Client: The target is small ribosomal subunit protein bS6 from an unclassified Marinitoga, and the binder is a nanobody. Each chain is numbered sequentially from its first residue.

Target sequence: MKERIYEVMFIVSPELSEENRNNEVEKVKNWIEEKVGGEIQHWERWGMRKLAYRTHQGYTEGDYTWGIFKATPDKVNALDGLFRINSQNTFRWQVFRREDLEKAEKIKQKKVEENKEVVVEEPVNSEE

Starting nanobody: QVQLQESGGGSVQAGGSLKLSCAASGRAFRFYDIGWFRQAPGQDREFVATIDTGGSTYYADSVKGRFTISRDNAKNTGYLQMNSLKPEDTAVYYCAAIPPSRASFPPPTYYWGQGTQVTVSS

Predicted structure:
């Protein structure tokens, strides 16, 4: 089954200490790597940010993390269950496919092939 | 998490050309939309151009046809080719990295460079 590119965005509870929030972020990263068998392409802490709305728990802020990873579709479905079990600590999340990033990789590969062809044809005139 | 440094600014006569560069430090340039904005003295920062992760470009009407945005993900660098420059193009030009998250949460803060001065003499 072909690998696809996915985005994950999640928000860690502001009730946790900075150290415990860091541990929660690492836990999610480990889920992706070990449970999903995914390969992290990008991982970025956005940090504590205001929410657009107040949650049921009364939160007005949360600790955001954004990631991009490659995985096979049949294994990615497990992430939702892991987040649901851990929803007290990571109270909001979304995971979805990024076809635009997959397309960008195809364009990059096509340009590499064209550059190889052009370099062969280019008169190596290496004007300098 | 990403840091940006603009270069390529300077002084030029009206009708001239400049090419700005936006070098990103870090590992993740290809995952951001890249934008150029400018700010003239006493005015708000205004949009100039963006290029998304897929290569699609968007321009402010005031620069359309004269400016060309591009990116080279292998070099972690964005570019703004500015042709047919006018005195009204005089401003500090800022590069921005824009996380293109599709989540329904609030959008993230843009990451900004320090800016590079462009001055166009009549």
């Amino acid at each position: 089954m072909k690998e696809r590119i996915y985005e994950v965005m999640f928000i860690v509870s502001p009730e946790l200490s900075e150290e415990n929030r860091n541990n929660e972020v690492e836990k999610v990263k480990n889920w992706i790597e070990e449970k999903v068998g995914g390969e992290i392409q990008h991982w970025e802490r956005w940090g504590m940010r205001k929410l657009a709305y107040r949650t049921h728990q009364g939160y007005t802020e949360g600790d955001y993390t954004w990631g991009i990873f490659k995985a096979t579709p049949d294994k990615v479905n497990a992430l939702d269950g892991l987040f649901r079990i851990n929803s007290q600590n990571t109270f909001r999340w979304q995971v979805f496919r990024r076809e635009d990033l997959e397309k960008a990789e195809k364009i990059k590969q096509k340009k590499v092939e064209e550059n190889k062809e052009v370099v062969v044809e280019e008169p190596v005139n290496s004007e300098e | 998490q990403v840091q940006l440094q603009e270069s390529g600014g300077g002084s030029v006569q009206a009708g001239g050309s400049l090419k700005l560069s936006c070098a990103a430090s870090g590992r993740a340039f290809r995952f951001y939309d890249i934008g150029w904005f400018r700010q003239a003295p006493g005015q708000d920062r205004e949009f100039v151009a963006t290029i998304d992760t897929g290569g699609s470009t968007y321009y402010a009407d005031s620069v359309k046809g004269r400016f060309t945005i591009s990116r080279d993900n292998a070099k972690n660098t964005g570019y703004l080719q500015m042709n047919s420059l006018k005195p009204e193009d005089t401003a500090v030009y800022y590069c921005a990295a824009i996380p293109p998250s599709r989540a329904s949460f609030p959008p993230p803060t843009y990451y900004w460079g320090q800016g590079t001065q462009v001055t166009v003499s009549s």

All structures and binding effects here are computed, not measured.

Client: The first candidate is Phe105Trp, in CDR3. Phe105 packs against target residues Met9, Ile11, Tyr64, Arg92, Trp93 and Gln94. What does the larger ring do?

Consultant: It is predicted to be tolerated, with essentially no change in binding. Trp105 packs against the same six target residues, probably because one large aromatic side chain can stand in for another here. The starting design remains the best design so far.

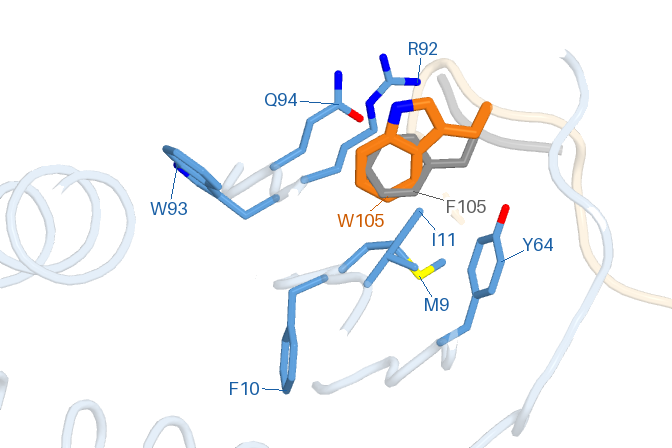
Phe105Trp in close-up, with the old side chain gray, the new one orange, and target residues including Met9, Tyr64, Arg92 and Gln94 blue. The close-ups each come from a single predicted structure, whose polar contacts are dashed; the text counts only contacts that most of the models share.

Client: The next candidate is Tyr32Leu, in CDR1. What does Tyr32 do, and can Leu replace it?

Consultant: This mutation is expected to hurt binding. Tyr32 packs against the target's His42 and Glu44 and also hydrogen-bonds to Glu44. The model gives no reliable placement for Leu32, so its contacts are unknown, but a Leu side chain cannot form hydrogen bonds, which may be part of the loss. Tyr32 stays.

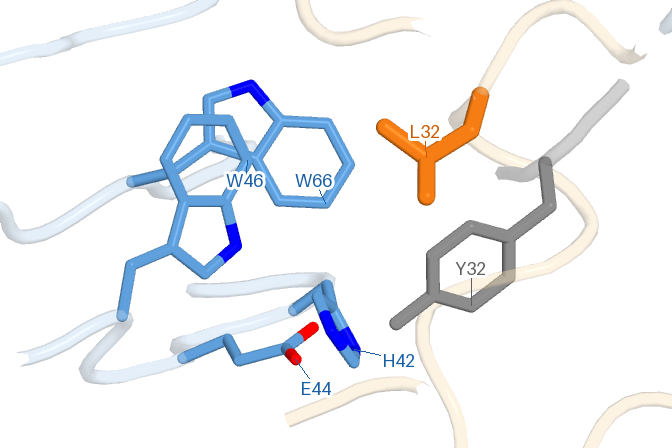
Tyr32Leu in close-up, with target residues His42, Glu44, Trp46 and Trp66.

Client: Now Thr109Ile, near the end of CDR3. It exchanges a small polar side chain for a greasy one. How does that play out?

Consultant: The predicted effect is positive. Thr109 hydrogen-bonds to the target's Arg49. Ile109 gives that up and packs against Trp46 and Arg49 instead, and the binder's Pro107 now packs against the same two residues. The likely reason is that a larger hydrophobic side chain suits the broad surface of Trp46. Thr109Ile is carried forward in the best design so far.

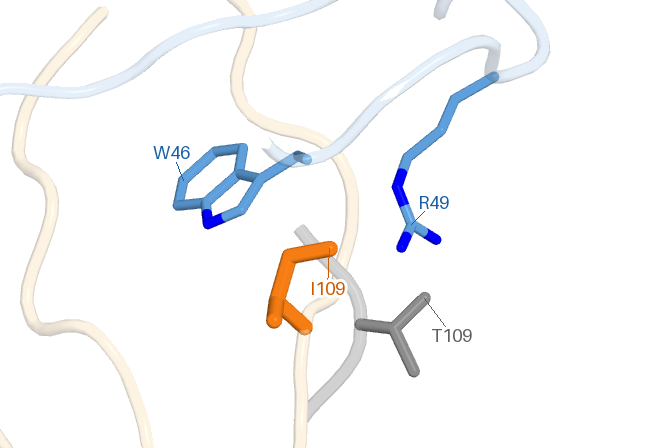
Thr109Ile in close-up, with target residues Trp46 and Arg49.

Client: Ala103 sits mid-CDR3, against the target's Met9 and Phe96. What happens with Ala103Tyr?

Consultant: It is computed to be strongly unfavorable. The interface around Tyr103 cannot be modelled with confidence, so there are no new contacts to read. A plausible inference is size: Ala is tiny, Tyr is bulky, and this spot may have little room to spare. Ala103 is kept.

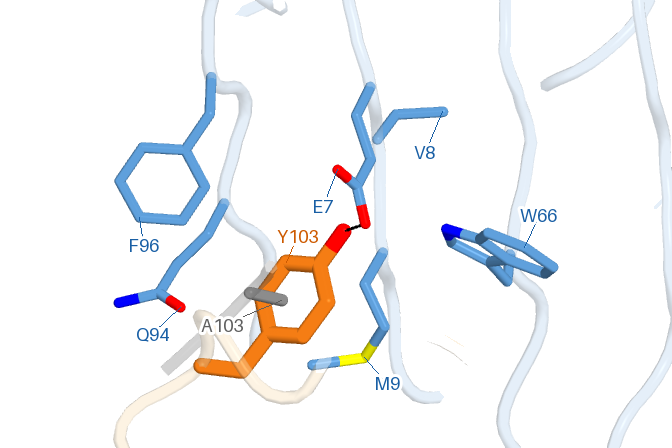
Ala103Tyr in close-up, with target residues including Met9, Gln94 and Phe96.

Client: Asp52Ser is in CDR2, where Asp52 has no steady contact with the target. Does removing its negative charge matter?

Consultant: The candidate is predicted to bind more tightly, though the contacts don't say why. Ser52 has no steady target contact either, and the one recorded change is a loss: Tyr32 no longer packs against the target's His42. The gain is best left unexplained. Asp52Ser joins Thr109Ile in the best design so far.

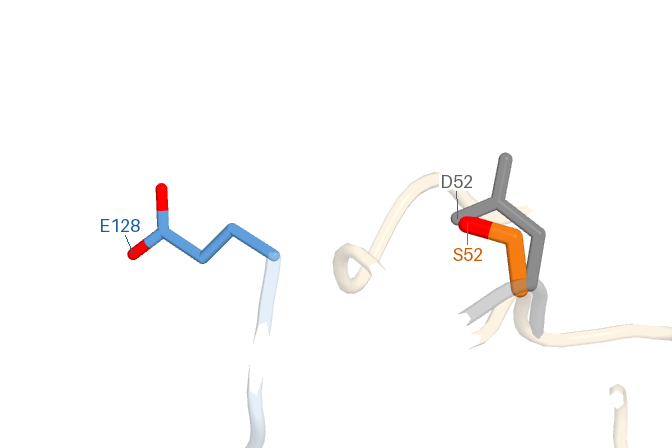
Asp52Ser in close-up, the old binder laid onto the new pose, with target residue Glu128.

Client: The next candidate carries two CDR3 mutations, Ala103Met and Ile109Leu. Ala103 touches the target's Met9 and Phe96, while Ile109 touches Trp46 and Arg49. How does the pair fare?

Consultant: Together they are predicted to be badly damaging. Neither new side chain has a dependable modelled position, and the pair can't be split into separate effects. Met103 is, like Tyr103, much larger than Ala, so crowding there is a reasonable suspicion. Whether Leu109 does any harm is unknown. Neither mutation is kept.

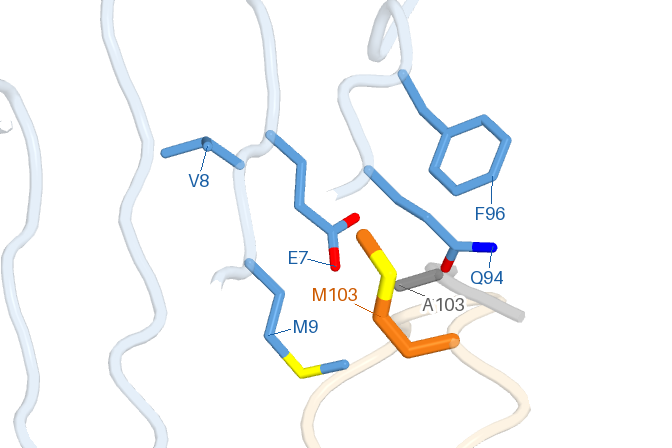
Ala103Met in close-up, with target residues including Met9, Gln94 and Phe96.

Client: Thr53Val is in CDR2. Thr53 makes only slight contact with the target's Asp100 and Leu101. Is Val a better neighbor?

Consultant: It is expected to help. Val53 packs properly against Leu101. The two side chains are about the same size, so the gain plausibly comes from swapping a polar group for a hydrophobic one beside a hydrophobic target residue. Thr53Val enters the best design so far.

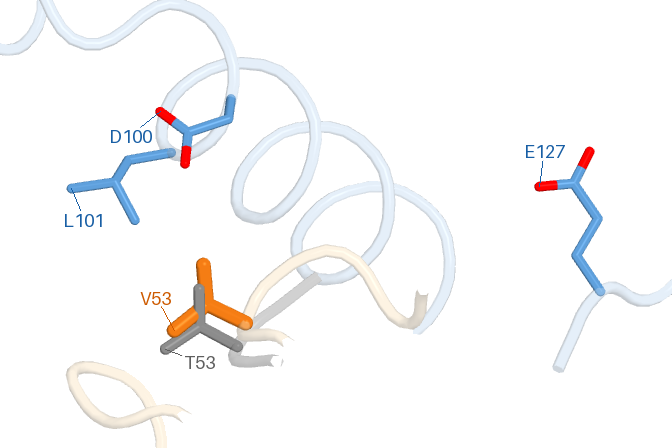
Thr53Val in close-up, with target residues Asp100, Leu101 and Glu127.

Client: Next is Ser104Asp in CDR3. Ser104 hydrogen-bonds to the target's Gln94 through both its backbone and its side chain. What does a negative charge do there?

Consultant: Binding is predicted to be far weaker. Asp104 loses both hydrogen bonds to Gln94 and gains only a glancing contact with the target's Arg92. The disturbance spreads: Pro100 loses its backbone hydrogen bond to Arg98, Ser101 loses its hydrogen bond to Glu7, and Tyr32 stops packing against Glu44. Phe31 and Tyr32 pick up new packing, including on Trp66, but it does not appear to compensate. Ser104 stays.

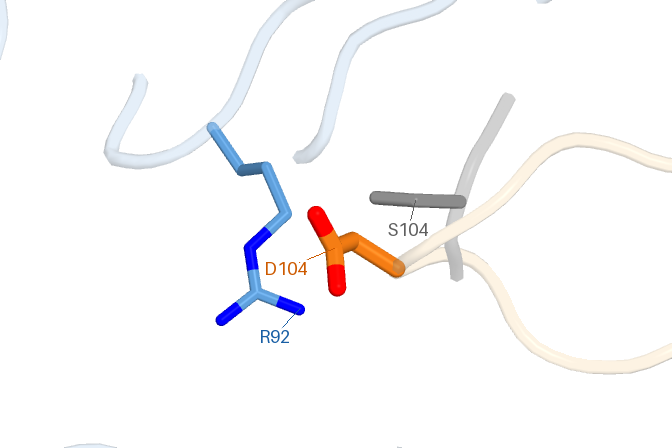
Ser104Asp in close-up, the old binder laid onto the new pose, with target residue Arg92.

Client: Another double candidate in CDR3: Ser101Thr with Phe105Val. Ser101 hydrogen-bonds to the target's Glu7, and Phe105 has the broad packing described earlier. What is the outcome?

Consultant: The pair is computed to be favorable. Thr101 keeps the hydrogen bond to Glu7 and adds packing on Trp46 and Trp66, which its extra methyl group may help to provide. Val105 gives up most of the old packing but touches Trp46 and Tyr64. Nearby, Arg102 gains a salt bridge with Glu99 and a hydrogen bond to the backbone of Arg97, while Ser104 loses its side-chain bond to Gln94 and keeps the backbone one. Since the mutations came together, neither can claim the credit. Both go into the best design so far.

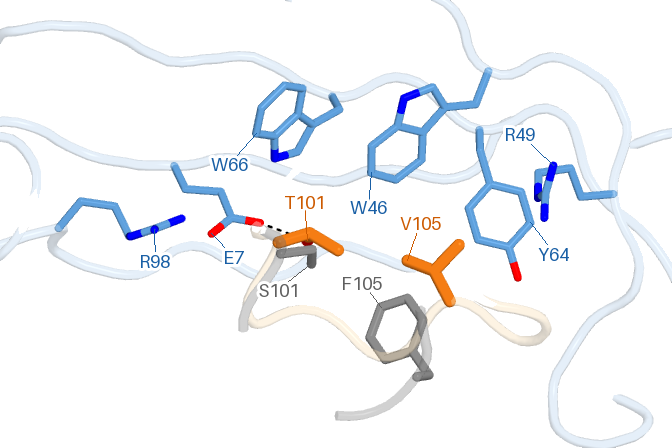
Ser101Thr and Phe105Val in close-up, the old binder laid onto the new pose, with target residues including Glu7, Trp46, Tyr64 and Trp66.

Client: Pro106 in CDR3 packs against the target's Ala52. What about Pro106Ala?

Consultant: Its predicted effect is close to nil. Ala106 packs on Trp46 instead, and the neighbors trade contacts: Val105 leaves Trp46 and Tyr64 for Tyr53 and a backbone hydrogen bond to Tyr64, while Pro107 loses its backbone hydrogen bond to Arg49. Gains and losses seem to balance. Pro106 is retained.

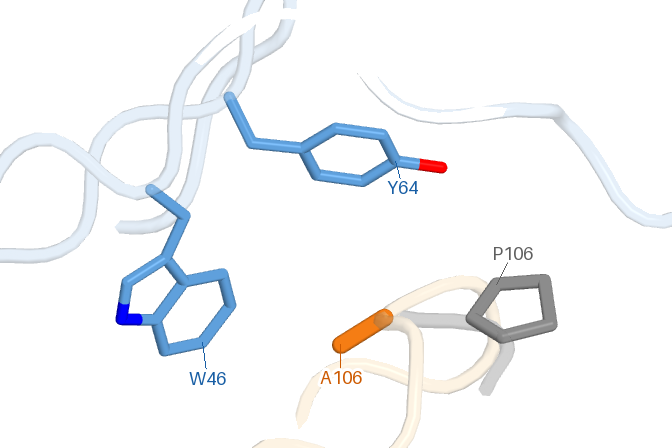
Pro106Ala in close-up, the old binder laid onto the new pose, with target residues Trp46 and Tyr64.

Client: Gly54Ala, in CDR2, adds one methyl group where Gly54 has no steady target contact. Does it find anything to hold?

Consultant: Hardly, and the mutation is predicted to be neutral. Ala54 only grazes the target's Asp100, and the salt bridge between the binder's Arg102 and Glu99 disappears. So small a side chain offers little new surface. Gly54 remains.

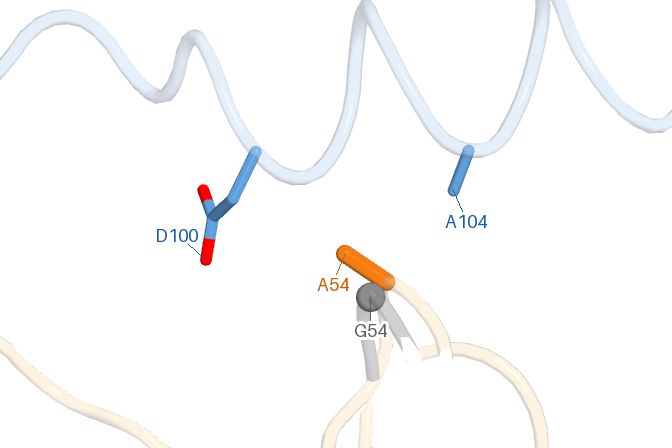
Gly54Ala in close-up, with target residues Asp100 and Ala104.

Client: The next candidate combines Arg30Ile in CDR1 with Val105Phe in CDR3. Arg30 lightly touches the target's Gln41 and Leu101, and the second mutation restores the original Phe. What is the effect?

Consultant: The combination is predicted to be severely damaging. Phe105 regains its wide packing, from Met9 to Gln94, yet Ile30 has no steady contact, Thr101 leaves Trp66, and Arg102 loses its links to Arg97 and Glu99. The contacts don't settle which mutation is to blame. Phe105 did sit in earlier, better-ranked designs, so it isn't ruinous in every context. Arg30 and Val105 stay.

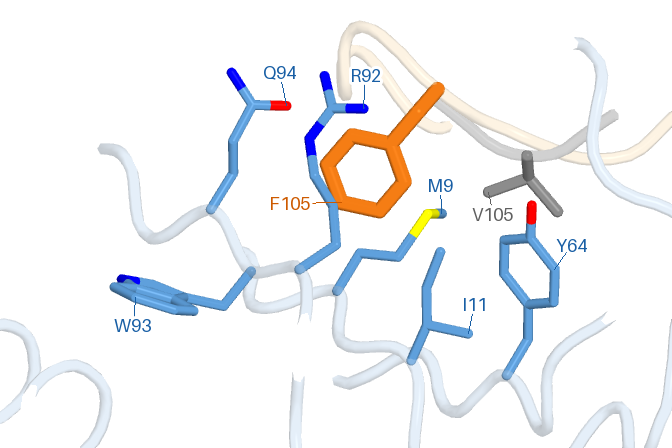
Val105Phe in close-up, the old binder laid onto the new pose, with target residues including Met9, Tyr64, Arg92 and Gln94.

Client: Thr101Asp returns to the CDR3 position that hydrogen-bonds to the target's Glu7 and packs on Trp46 and Trp66. Can Asp do that job?

Consultant: Apparently not: binding is expected to be much weaker, and no trustworthy placement emerges for Asp101. The likely problem is charge, since Asp would bring a negative group up to the negative Glu7. Thr101 is kept.

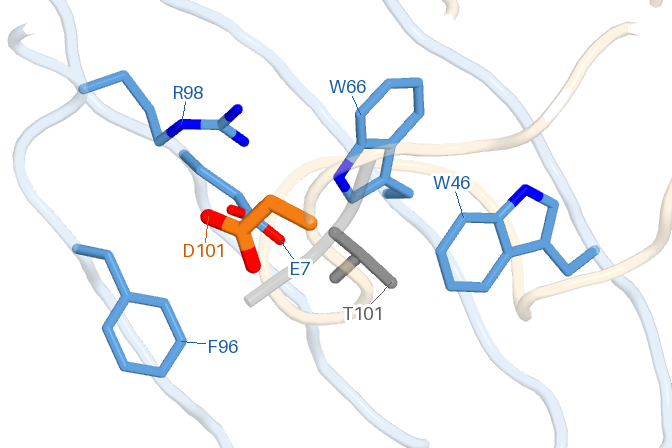
Thr101Asp in close-up, the variant laid onto the earlier design's pose, with target residues including Glu7, Trp46 and Trp66.

Client: Phe31 in CDR1 packs against the target's Gln41, His42, Ile68 and Leu101. How does Phe31Glu compare?

Consultant: It is computed to be highly unfavorable. The model cannot settle Glu31 at the interface. A charged side chain is probably a poor substitute for an aromatic ring beside Ile68 and Leu101. Phe31 stays in the best design so far.

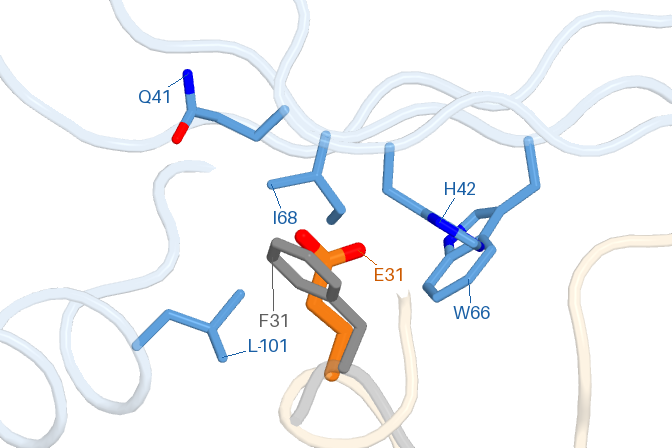
Phe31Glu in close-up, the variant laid onto the earlier design's pose, with target residues including Gln41, His42, Ile68 and Leu101.

Client: Arg102Lys keeps the positive charge in CDR3. Arg102 forms salt bridges with the target's Glu99 and Asp100 and hydrogen-bonds to the backbone of Arg97. Does Lys suffice?

Consultant: The prediction says it does, with binding about unchanged. Lys102 loses those three interactions but keeps its backbone hydrogen bond to Glu7 and its packing on Phe96 and Arg98. Retaining the positive charge near two acidic residues may soften the loss. With no gain, Arg102 stays.

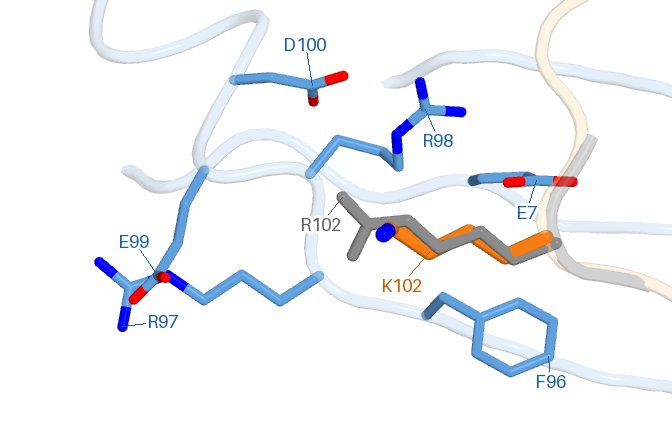
Arg102Lys in close-up, with target residues including Glu7, Phe96, Glu99 and Asp100.

Client: Which design finishes as the best?

Consultant: It is the one carrying Asp52Ser, Thr53Val, Ser101Thr, Phe105Val and Thr109Ile, and it is predicted to bind far more tightly than the start.

Final nanobody: QVQLQESGGGSVQAGGSLKLSCAASGRAFRFYDIGWFRQAPGQDREFVATISVGGSTYYADSVKGRFTISRDNAKNTGYLQMNSLKPEDTAVYYCAAIPPTRASVPPPIYYWGQGTQVTVSS

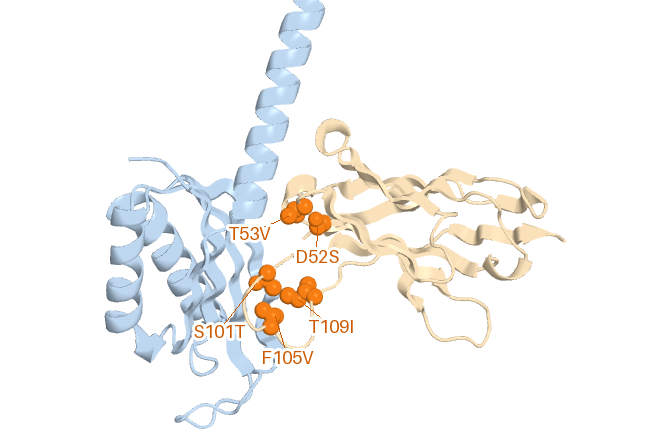
The whole final complex, with the target pale blue, the binder pale orange and the side chains that differ from the start shown as orange spheres.

Client: What, then, does this target want from a binder?

Consultant: The predictions favor hydrophobic side chains over its greasy patches: an aromatic at 31 against Ile68 and Leu101, Val at 53 against Leu101, and Ile at 109 against Trp46. They favor Tyr at 32, which can both pack and hydrogen-bond near Glu44. At 101, a small side chain that hydrogen-bonds to Glu7 is preferred. Thr does this and also packs on the tryptophans, though its benefit was only seen alongside Phe105Val.

Position 103 seems to want something as small as Ala, and 104 is best left as Ser, bonded to Gln94. A positive charge at 102 suits the acidic Glu99 and Asp100, with Arg and Lys about equal. Position 105 accepts Phe, Trp or Val depending on its surroundings, and 54 and 106 tolerate small changes. Ser at 52 is favored for reasons the contacts don't show.

The main things to avoid are acidic side chains at 31, 101 and 104, and bulk at 103.